Reading a minibinder's interface with a YdhG-like protein

The starting design is a 92-residue helical minibinder that rests its first and third helices against a YdhG-like domain-containing protein from Alphaproteobacteria.

Target: MDGIGLGGSARSGSRSAETHSGVKNFSAPFVAFGHAEMHTVMMTKKDNHDAYIAAAPEQFRAILGQLRAQLSRALPDAEEVIKYDMPGFQIEETIIAGYAAFSNQCGLYVDPGAIAAHADEIASLKLKASKTGVTFSLSKPITDELVEKLATSSRGKKGF

Starting design: RRRRRREEEEEEEEEEEELRRRIADIMYAFEDIDSLSDLFEFIRMTEKFLKELEKFDLDDPEEARTARRLFRLFLDIFYDALRRLLRRLRRQ

Modelled complex:
């Protein structure tokens, strides 16, 4: 009887897209990354940048690691922090820059004055911006040069 | 049971992502509220956040849980911004 344990080898609710496979998968999670399950884990356990990046979508982990390194180099006197579930770089209790991972893109966040000062360059790279952020992805990347400019400008706008 | 279609999952993910982007914008825009103009902009961004939150179906337990979690995160940011503003008004 069985057993079948094997059938589930991956059993038990493991795959999220498993919904298309027809086994009772899963699946509160509707996708392999567990739209809800990963969200819950991110909200409760990401207390440093390493943990945040490890929980991000796999396709973005490398570029987030590169962005973290670029920001650290541009802001050598800043400390890494997590605030409101987002990683940031802080000088004297002021957040200078931060980043985020989403399902299909990433964001870099800085002082609104830094975004405004570089609006033409952001647009020339065809990146979408808000007052404080620039979104980018594997198909629409942000350049190392622009990251450094935005971080440095943000530091100056916030008085450091 | 998932029973839901992929289109519904993608739509829900887009709504949650939009709110998380707005939270990030609010967090980074209002480190320093120093003027009435900053306060009015904060109020406008708050209104946009709440309007996006209205898109969630609060009769669906999963959507309601997500909406409450995002709203609590917004409230934490809002409260911290008010604390910073009040300290500055005391001049000390």
């Amino acid at each position: 009887m069985d057993g079948i344990g094997l059938g589930g080898s991956a059993r038990s609710g493991s795959r999220s897209a498993e919904t298309h496979s027809g086994v009772k998968n899963f699946s509160a999670p509707f996708v392999a990354f567990g739209h809800a399950e990963m969200h819950t884990v991110m909200m409760t356990k990401k207390d440093n940048h390493d943990a945040y990046i490890a929980a991000a979508p796999e396709q973005f982990r490398a570029i987030l690691g590169q962005l973290r390194a670029q920001l650290s180099r541009a802001l050598p006197d800043a400390e890494e922090v997590i605030k409101y579930d987002m990683p940031g770089f802080q000088i004297e209790e002021t957040i200078i820059a931060g980043y985020a991972a989403f399902s299909n893109q990433c964001g870099l966040y800085v002082d609104p004055g830094a975004i405004a000062a570089h609006a033409d360059e952001i647009a020339s790279l065809k990146l979408k911006a808000s007052k404080t952020g620039v979104t980018f992805s594997l198909s629409k990347p942000i350049t190392d040069e622009l990251v450094e400019k935005l971080a440095t400008s943000s530091r100056g706008k916030k008085g450091f | 049971r998932r029973r839901r279609r992929r289109e519904e999952e993608e739509e829900e993910e887009e709504e949650e992502e939009e709110l998380r982007r707005r939270i990030a914008d609010i967090m980074y825009a209002f480190e320093d509220i120093d003027s009435l103009s900053d306060l009015f902009e904060f109020i406008r961004m708050t209104e946009k956040f709440l309007k996006e939150l209205e898109k969630f179906d609060l009769d669906d337990p999963e959507e309601a849980r997500t909406a409450r979690r995002l709203f609590r995160l917004f409230l934490d940011i809002f409260y911290d911004a008010l604390r910073r503003l009040l300290r500055r008004l005391r001049r000390q």

Helix 1 runs from the target's F102 and S103 loop, across strand residues M86, I95 and Y109, to the S130 and T132 loop. Helix 3 covers the target's Y84 and D85. Every structure and binding effect here is a computed prediction, not a measurement. Each mutant carries a substitution in the binder and is compared with the template, the best design so far.

In helix 3, D76 lies against the target's Y84. Does D76->F improve binding over the template?

Prediction: No, binding declines. The mutant has no reliable placement on the target, so its contacts are unknown. A phenyl ring may be too bulky beside Y84.

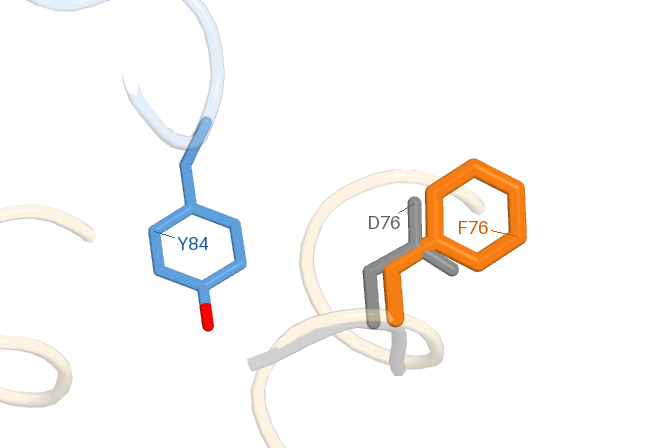
D76->F beside target Y84, with the old side chain gray, the new one orange and target residues blue. Each close-up shows one of several predicted models, with close polar atoms joined by dashes; the text follows the consensus of the predictions, so the two can differ.

Its neighbor I77 also touches the target's Y84. Is I77->E a gain or a loss for binding?

Prediction: Seemingly a large loss. No dependable pose emerges. A carboxylate is probably a poor replacement for a hydrocarbon against an aromatic ring.

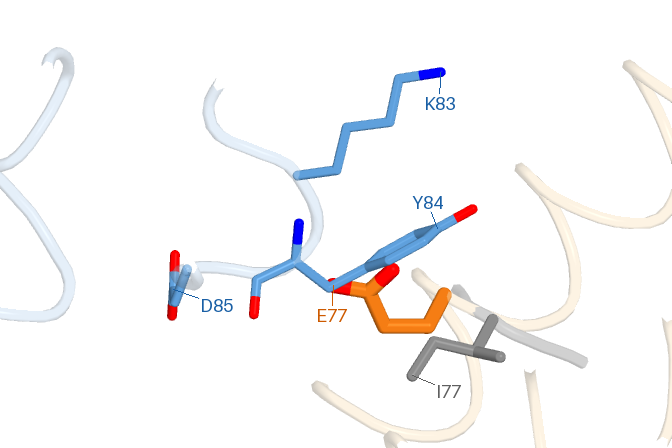
I77->E with target K83, Y84 and D85.

R2, at the start of helix 1, has no lasting contact with the target. Would passing over R2->L mean missing a better binder?

Prediction: No, it binds about the same. The pose shifts, but leucine is no more engaged than arginine, which likely explains the indifference.

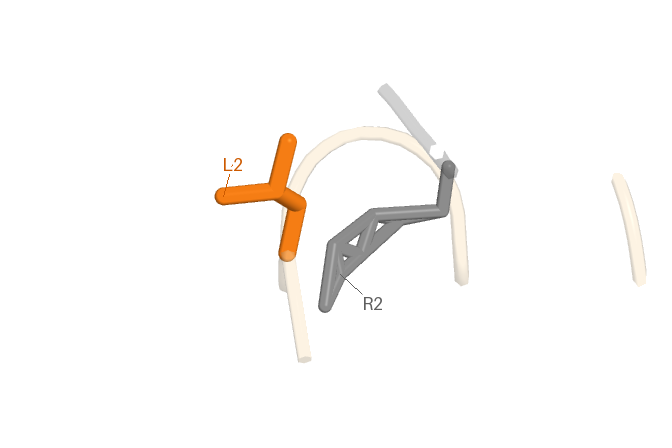
R2->L, with no target residue close enough to draw.

E17, in helix 1, touches the target's F102 and S103 and hydrogen-bonds to both the side chain and backbone of S103. Could E17->K cost the binder some grip?

Prediction: Yes, the grip loosens, and the pose becomes uncertain. Lysine reverses the charge and cannot accept hydrogen bonds, which this loop seems to ask for.

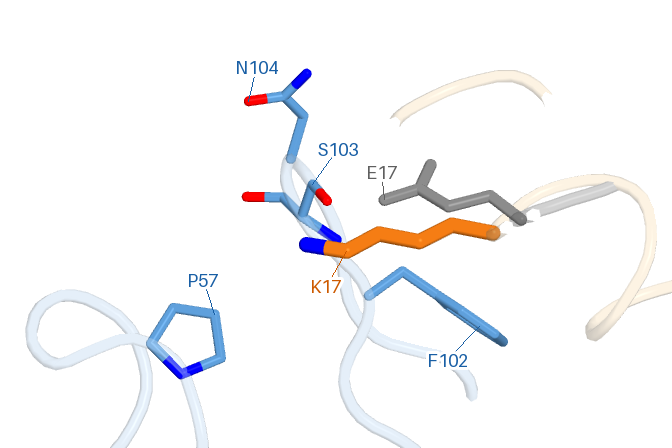
E17->K near target F102, S103 and N104.

D80, in helix 3, leans on the target's Y84 and hydrogen-bonds to it. Does D80->I bind better than the template?

Prediction: No, it binds less well, with no trustworthy pose. Isoleucine's side chain cannot make that hydrogen bond, and extra hydrophobic surface apparently does not compensate.

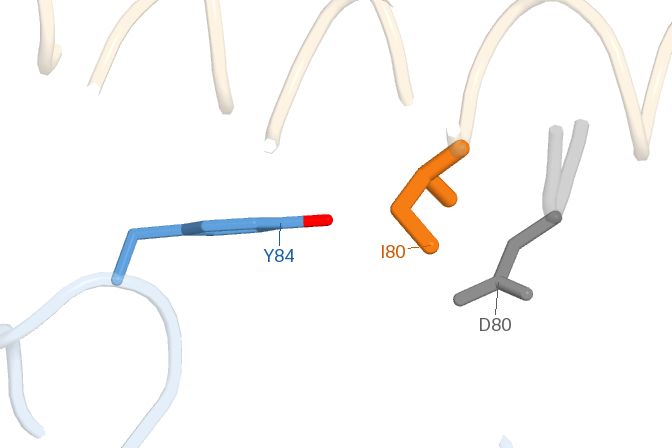
D80->I beside target Y84.

R69, also in helix 3, makes no consistent contact with the target in this template. Does R69->L help or hurt?

Prediction: Seemingly it hurts. The mutant cannot be placed with confidence, and the template's contacts do not explain why.

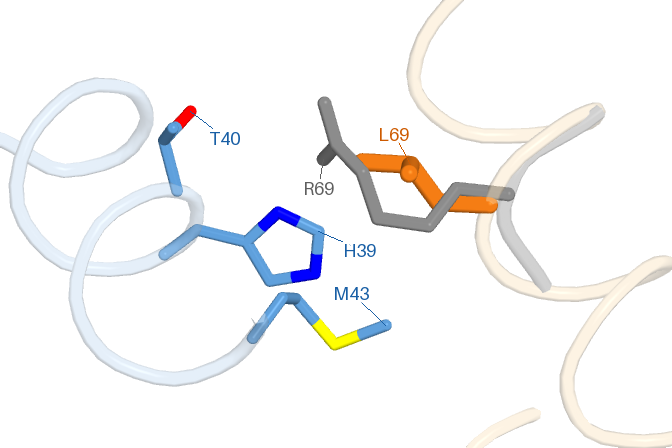
R69->L with target H39, T40 and M43.

Return to E17, which touches the target's F102 and hydrogen-bonds to S103. Would skipping E17->N mean overlooking a better binder?

Prediction: No, binding is about level. In a shifted pose, asparagine keeps only the bond to the S103 backbone. Its oxygen can still accept a hydrogen bond, which may be enough to break even.

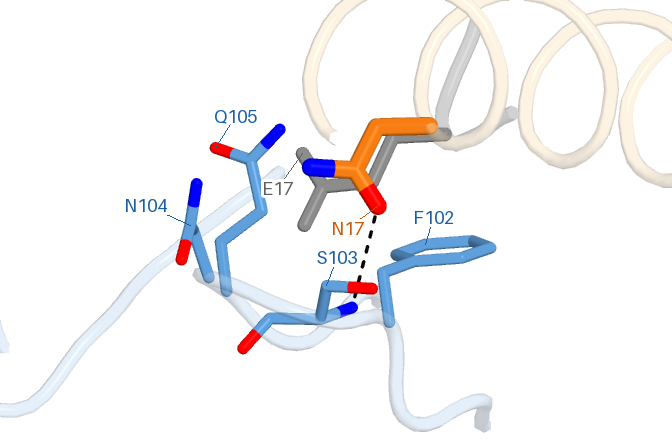
E17->N with target F102, S103, N104 and Q105.

R4, early in helix 1, has no regular partner on the target. Could R4->T weaken the binder's hold?

Prediction: No, the hold stays much as before. Threonine finds no partner either. The pose moves and the binder's M27 loses touch with the target's K83, at little apparent cost.

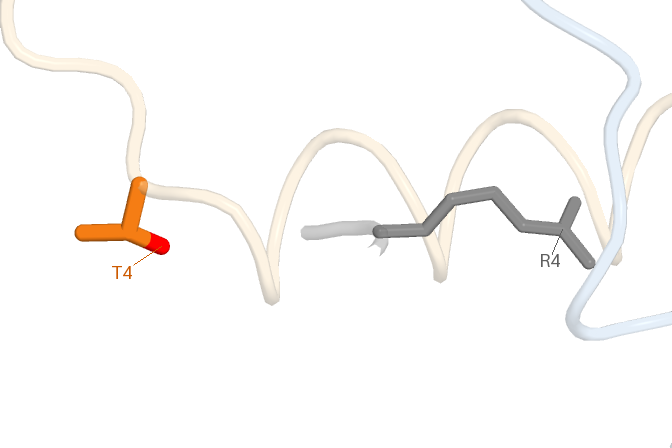
R4->T, with no target residue within drawing range.

R21, in helix 1, rests on the target's F102. Is binding improved by R21->V?

Prediction: No, it declines, and the placement is unreliable. Valine probably lacks the reach to cover the ring, and it is less comfortable in a helix.

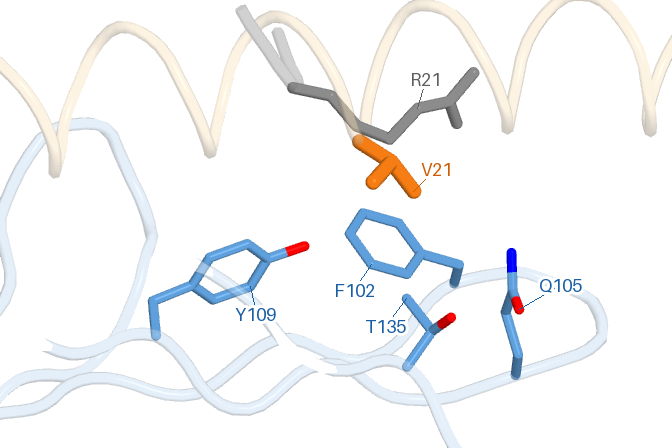
R21->V with target F102, Q105, Y109 and T135.

A24, in the same helix, sits against the target's M86 and Y109. Is A24->T a gain or a loss?

Prediction: Seemingly a loss. No clear pose results. The space may fit a methyl group but not a branched, partly polar side chain.

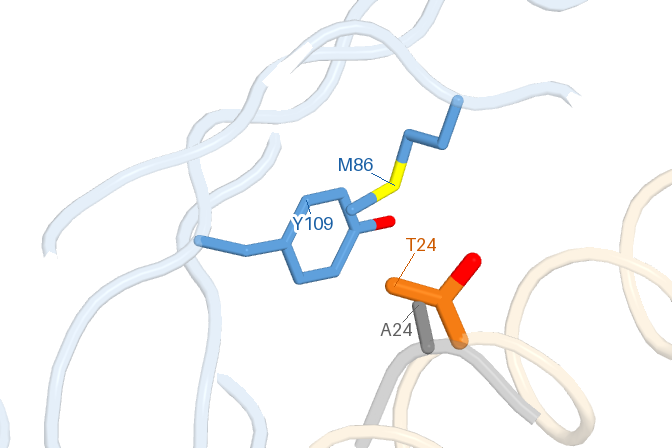
A24->T with target M86 and Y109.

R20, in helix 1, also lies against the target's F102. Would leaving out R20->K forfeit a better binder?

Prediction: No, binding declines, and the pose is in doubt. The charge is unchanged, so arginine's flat guanidinium group or longer reach may be what counts.

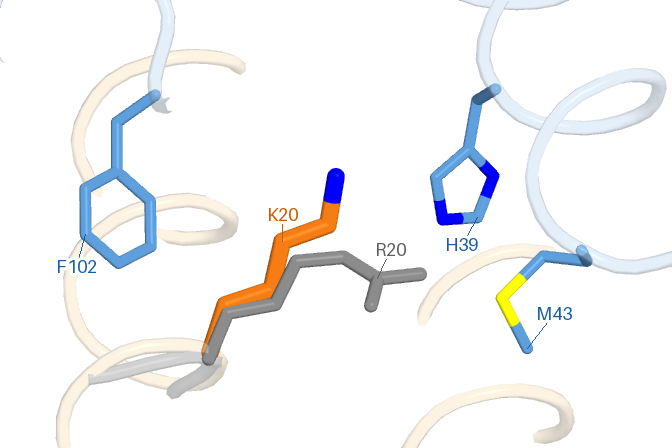
R20->K with target H39, M43 and F102.

Consider E17 again, with its contacts to the target's F102 and S103. Could E17->D cost the binder some grip?

Prediction: No, the grip tightens greatly, and this mutant becomes the template. Aspartate still touches F102 and hydrogen-bonds to the side chain and backbone of S103. The pose shifts, the binder's R20 gains hydrogen bonds to the target's Y52 and A101 backbone, and the binder's D25 gains one to the target's T132 backbone. A shorter acid plausibly lets helix 1 seat better. Since asparagine is similar in size and only breaks even, the charge seems to matter too.

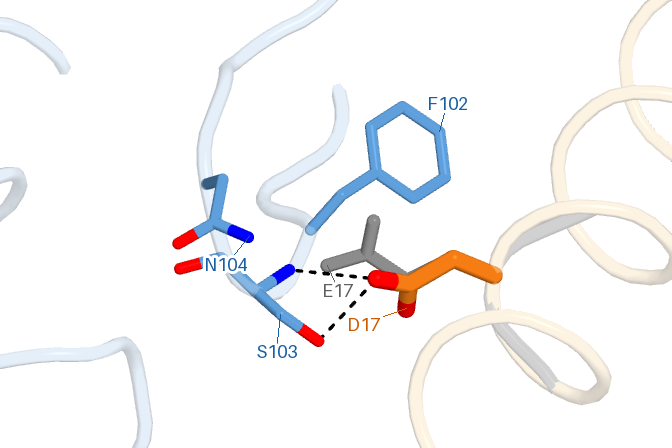
E17->D with target F102, S103 and N104.

F56, in a binder loop, makes no sustained contact with the target. Does F56->Y improve on the new template?

Prediction: No, binding declines sharply. Tyrosine stays off the target too, but the pose changes. The binder's R20 and Y28 lose hydrogen bonds to the target's Y52 and A97 backbone, respectively, and its R69 loses a salt bridge that the template makes with the target's D85. The added hydroxyl may disturb the binder's own packing.

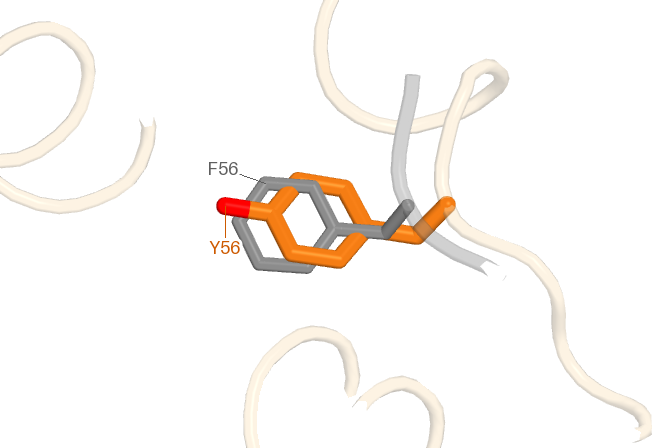
F56->Y, with no target residue near enough to show.

E41, in helix 2, forms a salt bridge with the target's K131. Is E41->P a gain or a loss for binding?

Prediction: Seemingly a gain, and it joins D17 in the template. Proline has no steady partner on the target. Elsewhere, the binder's R21 gains a hydrogen bond to the target's Q105. The salt bridge to the target's K158 passes from the binder's E31 to its D32, which also nears the like-charged target D111. Proline may subtly reshape helix 2, though these mixed changes do not settle the cause.

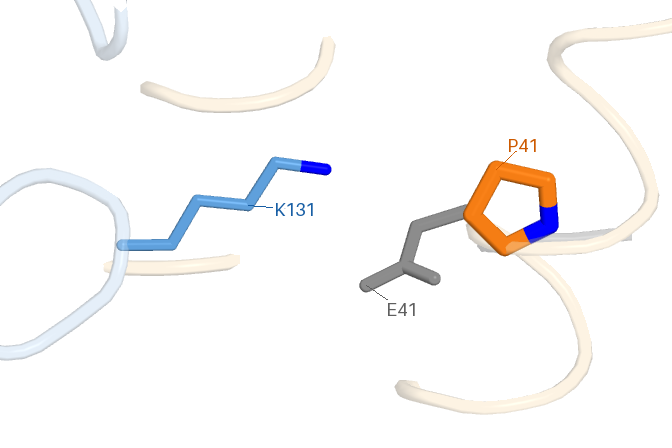
E41->P with target K131.

D25, in helix 1, hydrogen-bonds to the target's S130 and T132, including the T132 backbone. Would passing over D25->E mean missing a better binder?

Prediction: No, binding declines. Glutamate keeps the side-chain bonds but loses the backbone one. As the pose shifts, the binder's R21 parts from the target's Q105, and its A29 from the target's K131. The extra methylene probably holds the helix off this loop.

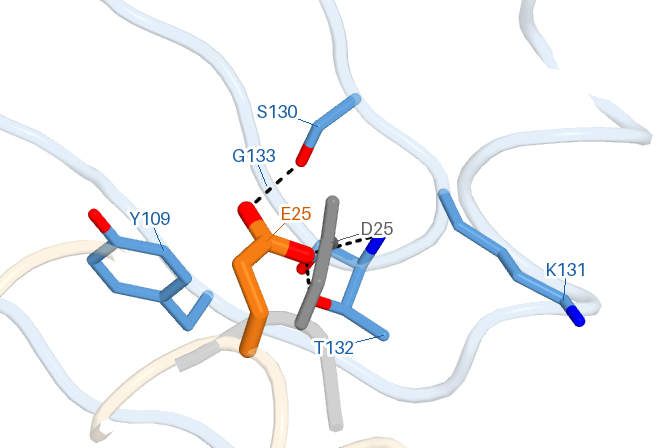
D25->E with target S130, K131 and T132.

Y28, in helix 1, now touches the target's M86, I95, A97, Y109, V110 and T132, and hydrogen-bonds to the backbone of A97 and G98. Could Y28->I loosen the grip?

Prediction: Yes, it loosens. In an altered pose, isoleucine reaches only I95, Y109 and T132. The binder's M27 picks up the target's M86, but its R21, D25 and A29 lose their links to the target's Q105, T132 backbone and K131. Isoleucine seems to fill only part of the pocket, and it has no hydroxyl for the backbone.

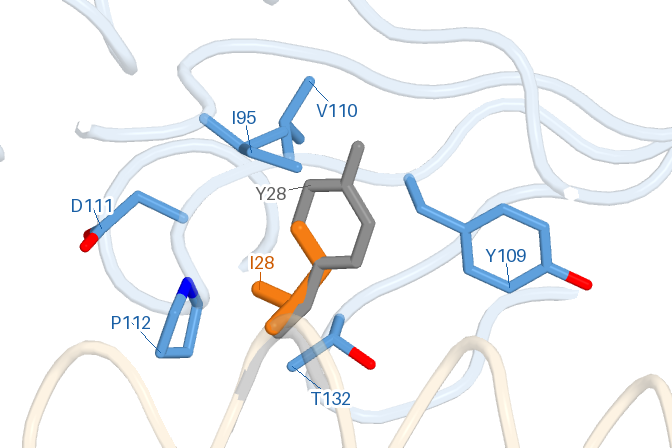
Y28->I with target I95, Y109, V110 and T132.

The template retains Y28, with the same packing and backbone bonds. Does Y28->A improve binding?

Prediction: No, binding declines steeply. Alanine touches only the target's T132, and the binder's M27, R21, D25 and A29 change as they do with isoleucine. The order of tyrosine, isoleucine, then alanine suggests that filling this pocket matters.

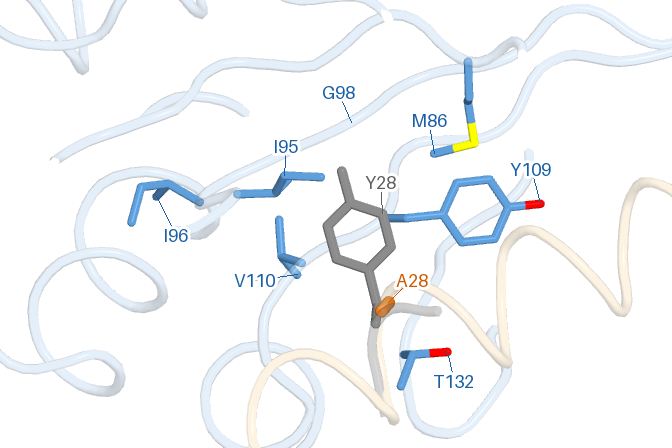
Y28->A with target M86, I95, G98, Y109 and T132.

The best design overall is E17->D/E41->P, predicted to bind far better than the start, with a confidently modelled interface.

Final design: RRRRRREEEEEEEEEEDELRRRIADIMYAFEDIDSLSDLFPFIRMTEKFLKELEKFDLDDPEEARTARRLFRLFLDIFYDALRRLLRRLRRQ

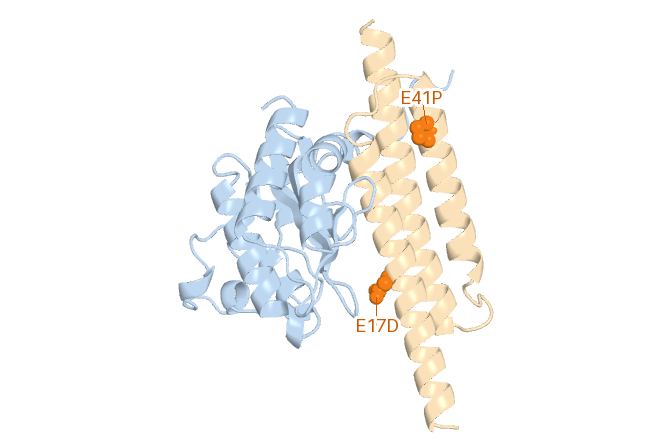
The final complex, with the target pale blue, the binder pale orange and the substituted side chains as orange spheres.

For this target, the predictions favor a closely seated helix 1. They want tyrosine at binder position 28, filling the pocket around the target's I95 and Y109 and bonding to its backbone. Short acids suit binder positions 17 and 25, facing the target's S103 and its S130 and T132. Arginines at 20 and 21 cover the target's F102, and a small alanine at 24 fits against its M86 and Y109.

On helix 3, the predictions favor hydrophobic I77 and the aspartates at 76 and 80 around the target's Y84, along with R69 near its D85. Proline at binder position 41 is preferred to a salt-bridging glutamate, while positions 2 and 4 tolerate the changes tried.

The predictions advise against an acid at 77, a small residue at 28, lysine at 17 or 20, longer acids at 17 or 25, and the hydrophobic replacements tried at 21, 69, 76 and 80. They also favor keeping phenylalanine at 56, where even a side chain off the interface can carry a large predicted cost when changed.